Interviewer: A tryptophan on a strand stands out at this site, with a tyrosine on the neighboring loop. They belong to the PH domain of human pleckstrin homology domain-containing family A member 3.

The target sequence is: MEGVLYKWTNYLTGWQPRWFVLDNGILSYYDSQDDVCKGSKGSIKMAVCEIKVHSADNTRMELIIPGEQHFYMKAVNAAERQRWLVALGSSKA

The starting minibinder, 84 residues long, is: MKIEDILKIIDQLLDIFEDNEKIKEILKELKEIAKAIKKGKKVSVYKSRLKRLKKEVEYYMDNDAGEDIYEVIEMLEKKIKENQ

The predicted pose of the binder on its target:
Amino acid sequence: MEGVLYKWTNYLTGWQPRWFVLDNGILSYYDSQDDVCKGSKGSIKMAVCEIKVHSADNTRMELIIPGEQHFYMKAVNAAERQRWLVALGSSKA
Amino acid sequence: MKIEDILKIIDQLLDIFEDNEKIKEILKELKEIAKAIKKGKKVSVYKSRLKRLKKEVEYYMDNDAGEDIYEVIEMLEKKIKENQ
Repeated sequence: MEGVLYKWTNYLTGWQPRWFVLDNGILSYYDSQDDVCKGSKGSIKMAVCEIKVHSADNTRMELIIPGEQHFYMKAVNAAERQRWLVALGSSKA
Repeated sequence: MKIEDILKIIDQLLDIFEDNEKIKEILKELKEIAKAIKKGKKVSVYKSRLKRLKKEVEYYMDNDAGEDIYEVIEMLEKKIKENQ
């Protein structure tokens, strides 16, 4: 699965779009779709990642590697978040 | 950077971290300090509070958003130093 998700970066630049690619339990992200061949900005091994659904905003979710990384993310809409949650949750199994 | 700009940043971070009660408590303390600075109150009394809060954030700072809070603390420390 692949597509655009927004990632919180910092208070100056805010929510920034990234191209996410989920393949073989690895979630990789790039500045844009065009950057896939240039190497990822980073990657997440879903087997060790916790997925947290935001309690009030149905587009927001968090990806947590305890003690290492905590990503604040949002989809373009609730349906897209649901598609990502199914894919990400399935990739952990 | 004006104190009003720092207050806007704190409010933005309160929205981002609305599901994290510990971080919200830290941000609310920072907002109180920023308001006191804006009113021109005697601000030297807040130096030890900011140092404690900075250590708390460093203990919890495992993500990009934790870095934002750390920067807010440093901005307030700088404002206090400028008003000395």

How do the two meet?

Designer: The binder's first and fourth helices lie against that pair, the target's Trp8 and Tyr11, while a binder loop reaches the target's His54 and Ser55. All structures and binding effects here are model predictions, and experiments might disagree. Edits are always in the binder, and the residues they touch are the target's. The parent is the best design so far.

Interviewer: Leu13, in the first helix, only grazes Trp8. What does L13F do?

Designer: It is predicted to destabilize the complex. The new ring rests on Tyr11, but binder Asp64 loses its salt bridge to Lys7. The extra bulk may shift the fit.

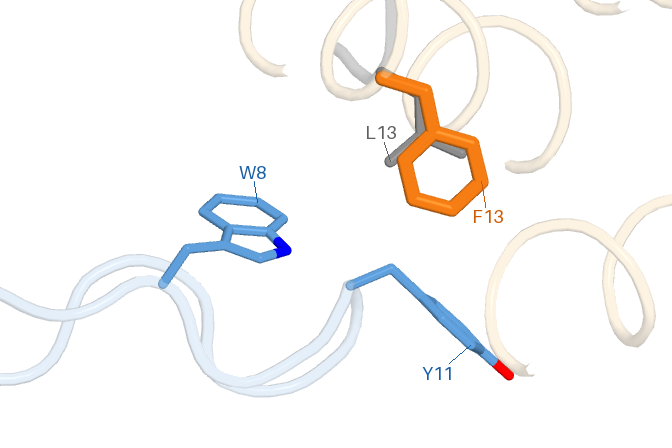
L13F near the target's Trp8 and Tyr11, with the old side chain gray, the new one orange and target residues blue. Dashes in these pictures mark polar contacts in a single prediction; the text goes by what most predictions agree on, which may be fewer bonds.

Interviewer: And D64Q, which replaces that salt-bridging aspartate in the fourth helix?

Designer: This mutant is predicted to stabilize the complex and becomes the parent. Gln64 hydrogen-bonds to the Thr9 backbone and packs against Thr9 and Tyr72. Its longer reach seems worth more than the charge pair.

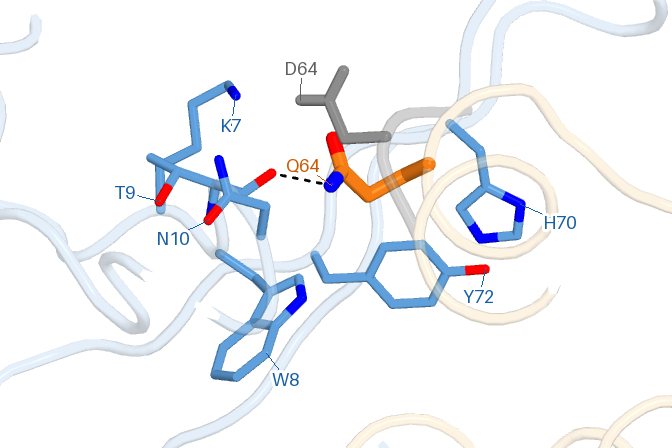
D64Q among the target's Lys7, Thr9 and Tyr72.

Interviewer: What about Q12L+D19Y+Q64Y+D68Y? Gln12 lies on Trp8, Asp19 meets His54 and Ser55, Gln64 holds Thr9, and Asp68 hydrogen-bonds to Trp8 and the Tyr11 backbone.

Designer: Strong destabilization is predicted, with no reliable binding pose. Three hydrogen-bonding side chains become bulky rings at once, which probably disrupts the fit, though no single edit can be blamed.

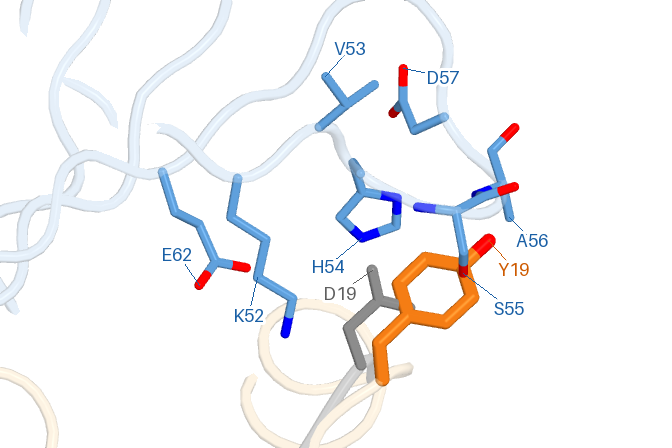
D19Y overlaid on the parent's pose, near the target's His54, Ser55 and Glu62.

Interviewer: Ile16, in the first helix, sits against Trp8 and Trp15. How does I16K fare?

Designer: It is predicted to destabilize the complex severely, leaving the pose uncertain. Lysine likely puts a charge where two tryptophans favor hydrocarbon, and the target's positive Arg60 is nearby.

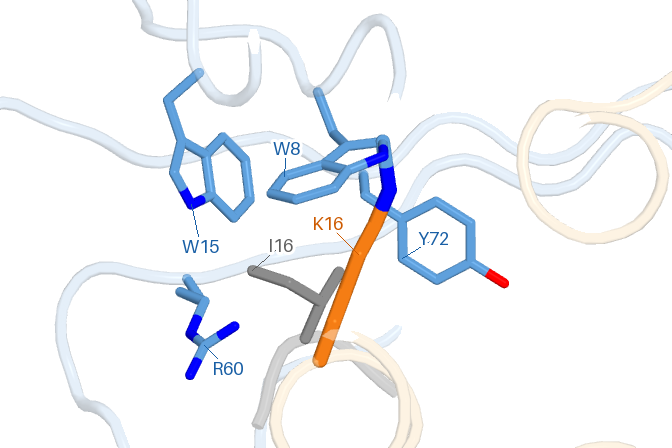
I16K beside the target's Trp8, Trp15 and Arg60.

Interviewer: Take L13F+F17I+E18D. Leu13 brushes Trp8 and Tyr11, Phe17 rests on Tyr72, and the loop's Glu18 hydrogen-bonds to His54.

Designer: Together they are predicted to destabilize the complex greatly. Phe13 packs on Trp8 and Tyr11, but Ile17 scarcely reaches Tyr72. Asp18 takes over the Ser55 bonds from binder Asp19, which turns to Lys52. Lost ring packing and a displaced loop may both contribute.

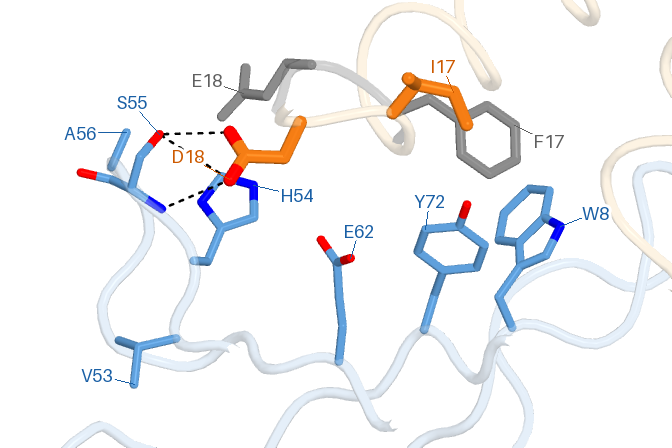
E18D and F17I with the target's His54, Ser55 and Tyr72.

Interviewer: In D15S+D19E+N20Y+E71G, Asp15 pairs with Arg60, Asp19 holds His54 and Ser55, Asn20 has no lasting partner, and Glu71 bonds to Tyr11. What happens?

Designer: The set is predicted to stabilize the complex, so all four carry forward. Glu19 keeps its contacts and adds a salt bridge to Lys52, while Tyr20 packs on and hydrogen-bonds to Glu62 and His70. These gains plausibly outweigh the losses: Ser15 keeps only a backbone bond to Arg60, and Gly71 hardly meets Tyr11.

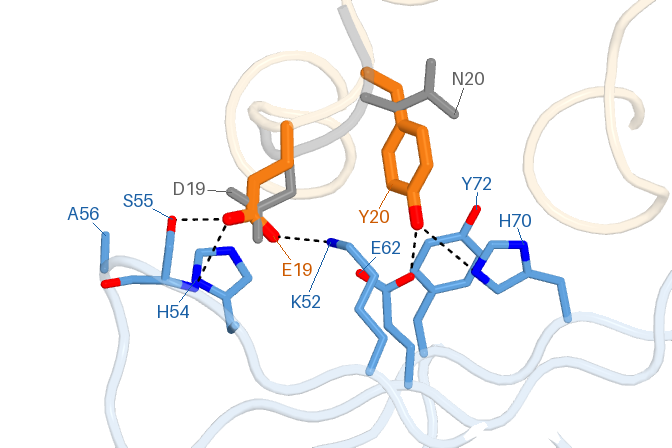
D19E and N20Y facing the target's Lys52, Ser55, Glu62 and His70.

Interviewer: And I9E+Q12W+A65L? Ile9 leans on Tyr11, Gln12 on Trp8, and Ala65 has no regular target contact.

Designer: The prediction is a heavily destabilized complex without a dependable pose. Charging a hydrophobic contact could be responsible, as could crowding from either larger residue.

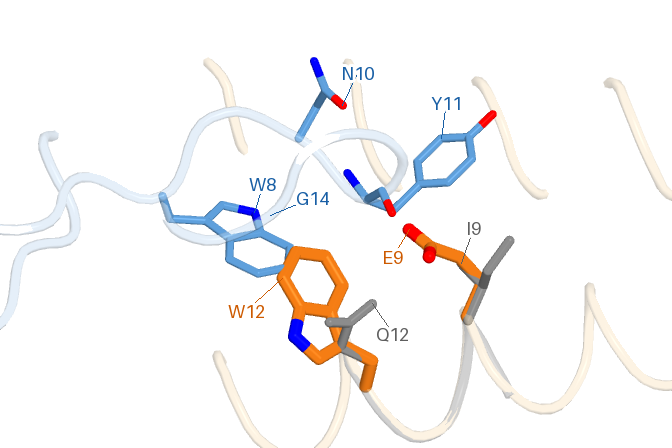
Q12W and I9E overlaid on the parent's pose, near the target's Trp8 and Tyr11.

Interviewer: How about Q12E+K38Y+M61K? Of these, only Gln12 steadily touches the target, at Trp8.

Designer: That mutant is predicted to destabilize the complex. Glu12 still lies on Trp8, the other two stay clear, and binder Asn63 even gains bonds to His70 and Tyr72. The contacts don't explain the result.

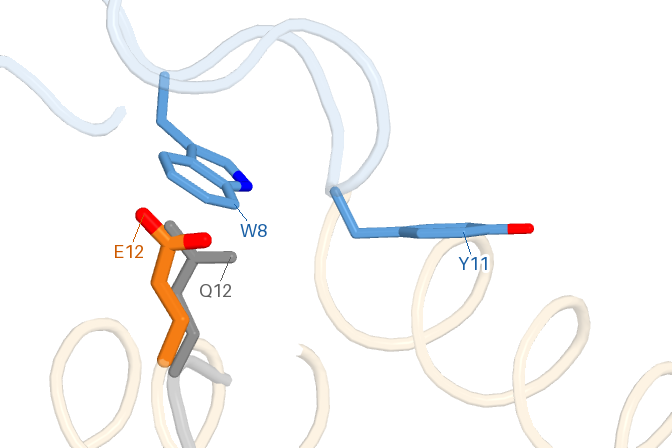
Q12E by the target's Trp8 and Tyr11.

Interviewer: What of A65G alone, at that fourth-helix position with no target partner?

Designer: It is predicted to destabilize the complex sharply, although glycine makes no contact either. Glycine favors helices less than alanine does, so it may loosen the segment carrying binder Gln64 and Asp68.

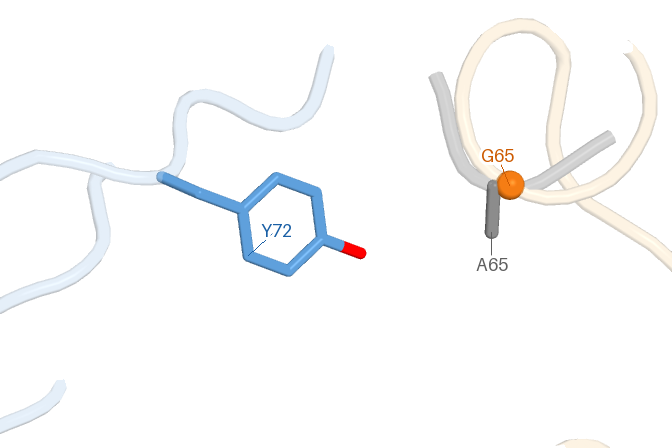
A65G with the target's Tyr72.

Interviewer: D5R+Q12E+L13M lies wholly in the first helix. Asp5 has no partner, Gln12 rests on Trp8, and Leu13 skims Trp8 and Tyr11.

Designer: A large destabilization is predicted. Arg5 finds no partner, Glu12 stays on Trp8, Met13 skims only Tyr11, and binder Gln64 slips off Tyr72. Such modest changes leave the size of the effect unexplained.

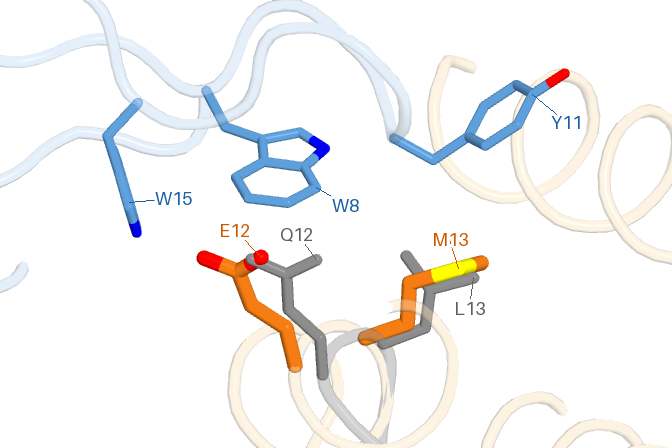
Q12E and L13M near the target's Trp8, Tyr11 and Trp15.

Interviewer: Consider I16Y+D62G+M75I. Ile16 contacts both tryptophans, the binder's loop residue Asp62 meets His70 and Tyr72, and Met75 covers Tyr11.

Designer: These are predicted to destabilize the complex drastically, and no clear pose emerges. Tyrosine may be too big for position 16, but the other edits disturb contacts too.

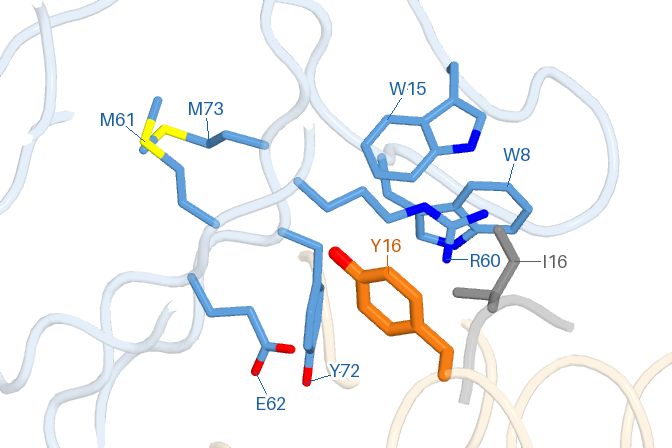
I16Y among the target's Trp8, Trp15, Arg60 and Tyr72.

Interviewer: And E19D+Y20V+D68E+G71V? Glu19 bridges to Lys52, Tyr20 holds Glu62 and His70, Asp68 bonds to Trp8 and Tyr11, and Gly71 just brushes Tyr11.

Designer: Again the complex is predicted to be far less stable, its pose unresolved. Valine cannot make tyrosine's side-chain hydrogen bonds, and changing each acid's length may misplace its charge.

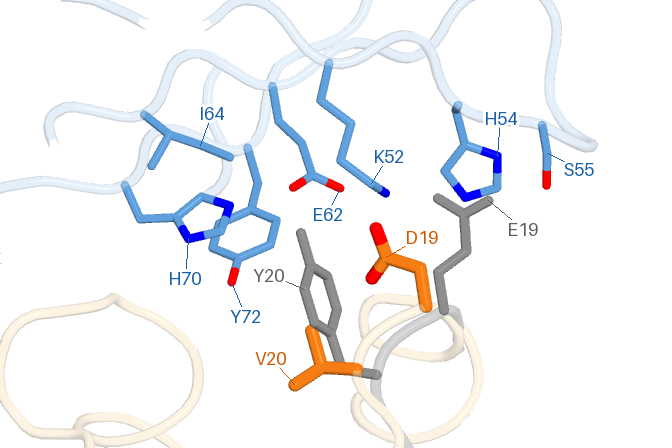
E19D and Y20V overlaid on the parent's pose, near the target's Lys52, Glu62 and His70.

Interviewer: What about Q12E+L13M+I16V? Gln12 sits on Trp8, Leu13 is at the fringe, and Ile16 packs against Trp8 and Trp15.

Designer: This combination is predicted to stabilize the complex and is the new parent. Glu12 and Met13 touch what their predecessors did, while Val16 keeps both tryptophans and adds Tyr72. A smaller branched side chain may seat better. The other two edits fared poorly alongside D5R, which hints at valine's value, or at a cost from Arg5.

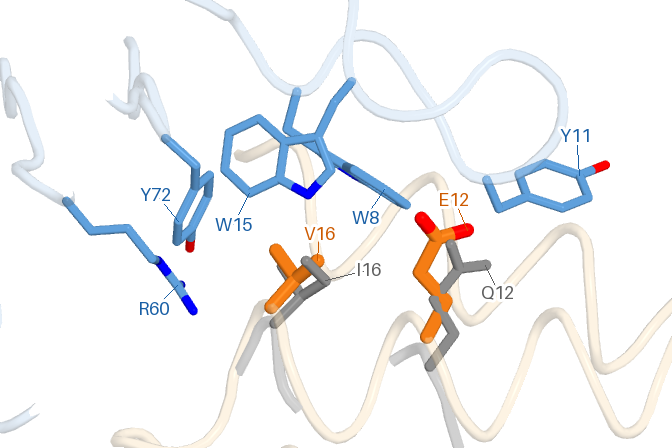
I16V and Q12E against the target's Trp8, Trp15 and Tyr72.

Interviewer: In I6R+E18S+E67K+M75L, Glu18 bonds to His54, Met75 lies on Tyr11, and the other two lack target partners. What is the result?

Designer: They are predicted to destabilize the complex badly, with no trustworthy pose. Serine may fall short of His54, and arginine could upset the binder's own packing.

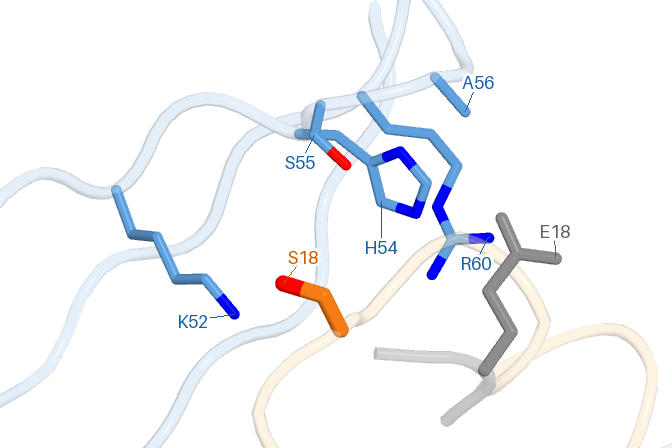
E18S overlaid on the parent's pose, near the target's His54 and Ser55.

Interviewer: And M13G+V16A+F17Y? Met13 grazes Trp8 and Tyr11, Val16 fits against Trp8, Trp15 and Tyr72, and Phe17 also meets Tyr72.

Designer: Major destabilization is predicted, and the binder cannot be placed with confidence. Alanine probably underfills the aromatic patch, while glycine may weaken the helix.

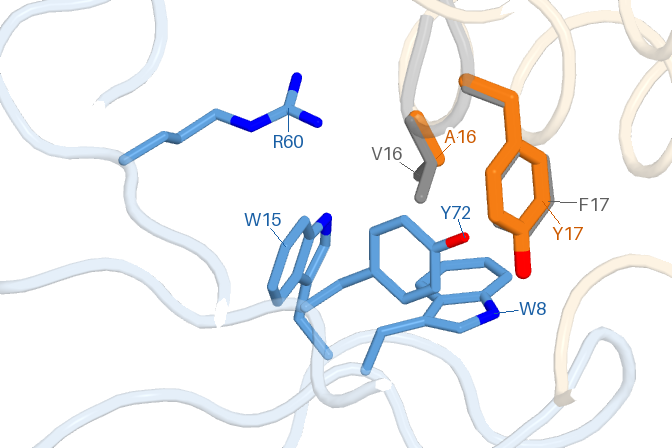
V16A and F17Y overlaid on the parent's pose, by the target's Trp8, Trp15 and Tyr72.

Interviewer: Y59K+Y60M+E74R changes the third helix, the following loop and the fourth helix. None of these residues steadily touches the target.

Designer: The mutant is predicted to stabilize the complex, and it is kept. The new side chains also stay clear, but binder Tyr20 and Asp62 gain packing on Tyr72, and Asp62 hydrogen-bonds to His70. The effect seems indirect, perhaps through a resettled loop.

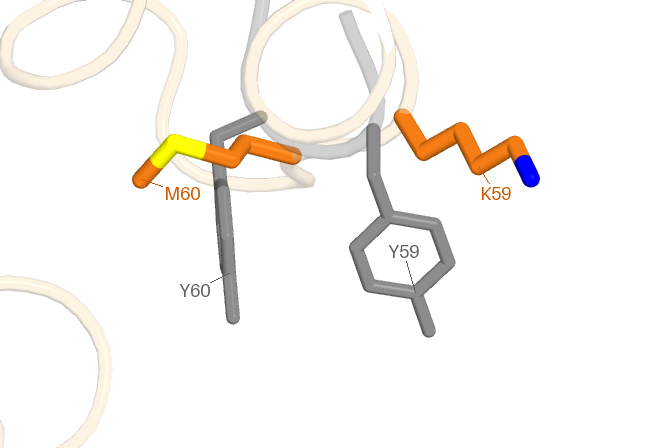
Y59K and Y60M, with no target residue close enough to draw.

Interviewer: Which design comes out best overall?

Designer: That last mutant, predicted to form a far more stable complex than the starting design, with a confidently modelled interface.

Its sequence is: MKIEDILKIIDEMLSVFEEYEKIKEILKELKEIAKAIKKGKKVSVYKSRLKRLKKEVEKMMDNQAGEDIYGVIRMLEKKIKENQ

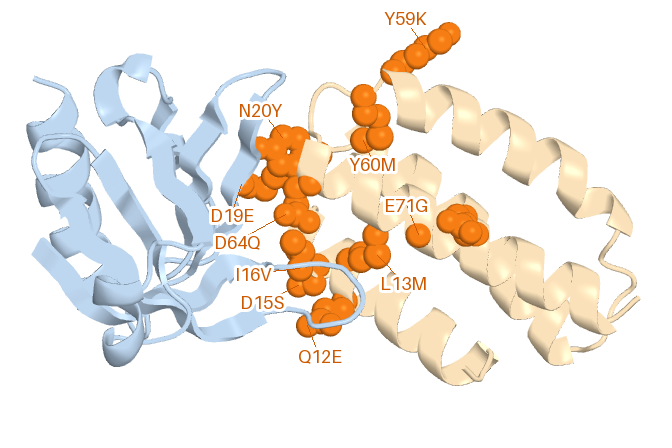
The final complex, with the target pale blue, the binder pale orange and side chains that differ from the start as orange spheres.

Interviewer: So what does this target want from a binder?

Designer: The predictions favor a compact, branched hydrophobe at binder position 16 against Trp8, Trp15 and Tyr72, with Phe17 alongside and Ile9 and Met75 covering Tyr11. Polar residues complete the fit: binder Gln64 and Asp68 bond along the stretch from Trp8 to Tyr11, Glu18 and Glu19 engage Lys52, His54 and Ser55, and Tyr20 and Asp62 meet His70 and Tyr72.

They disfavor lysine at binder position 16, phenylalanine at 13 and glycine at 65. Less certainly, since those edits come in groups, they argue against tyrosine or alanine at 16 and against trading the acidic contacts for bulky rings.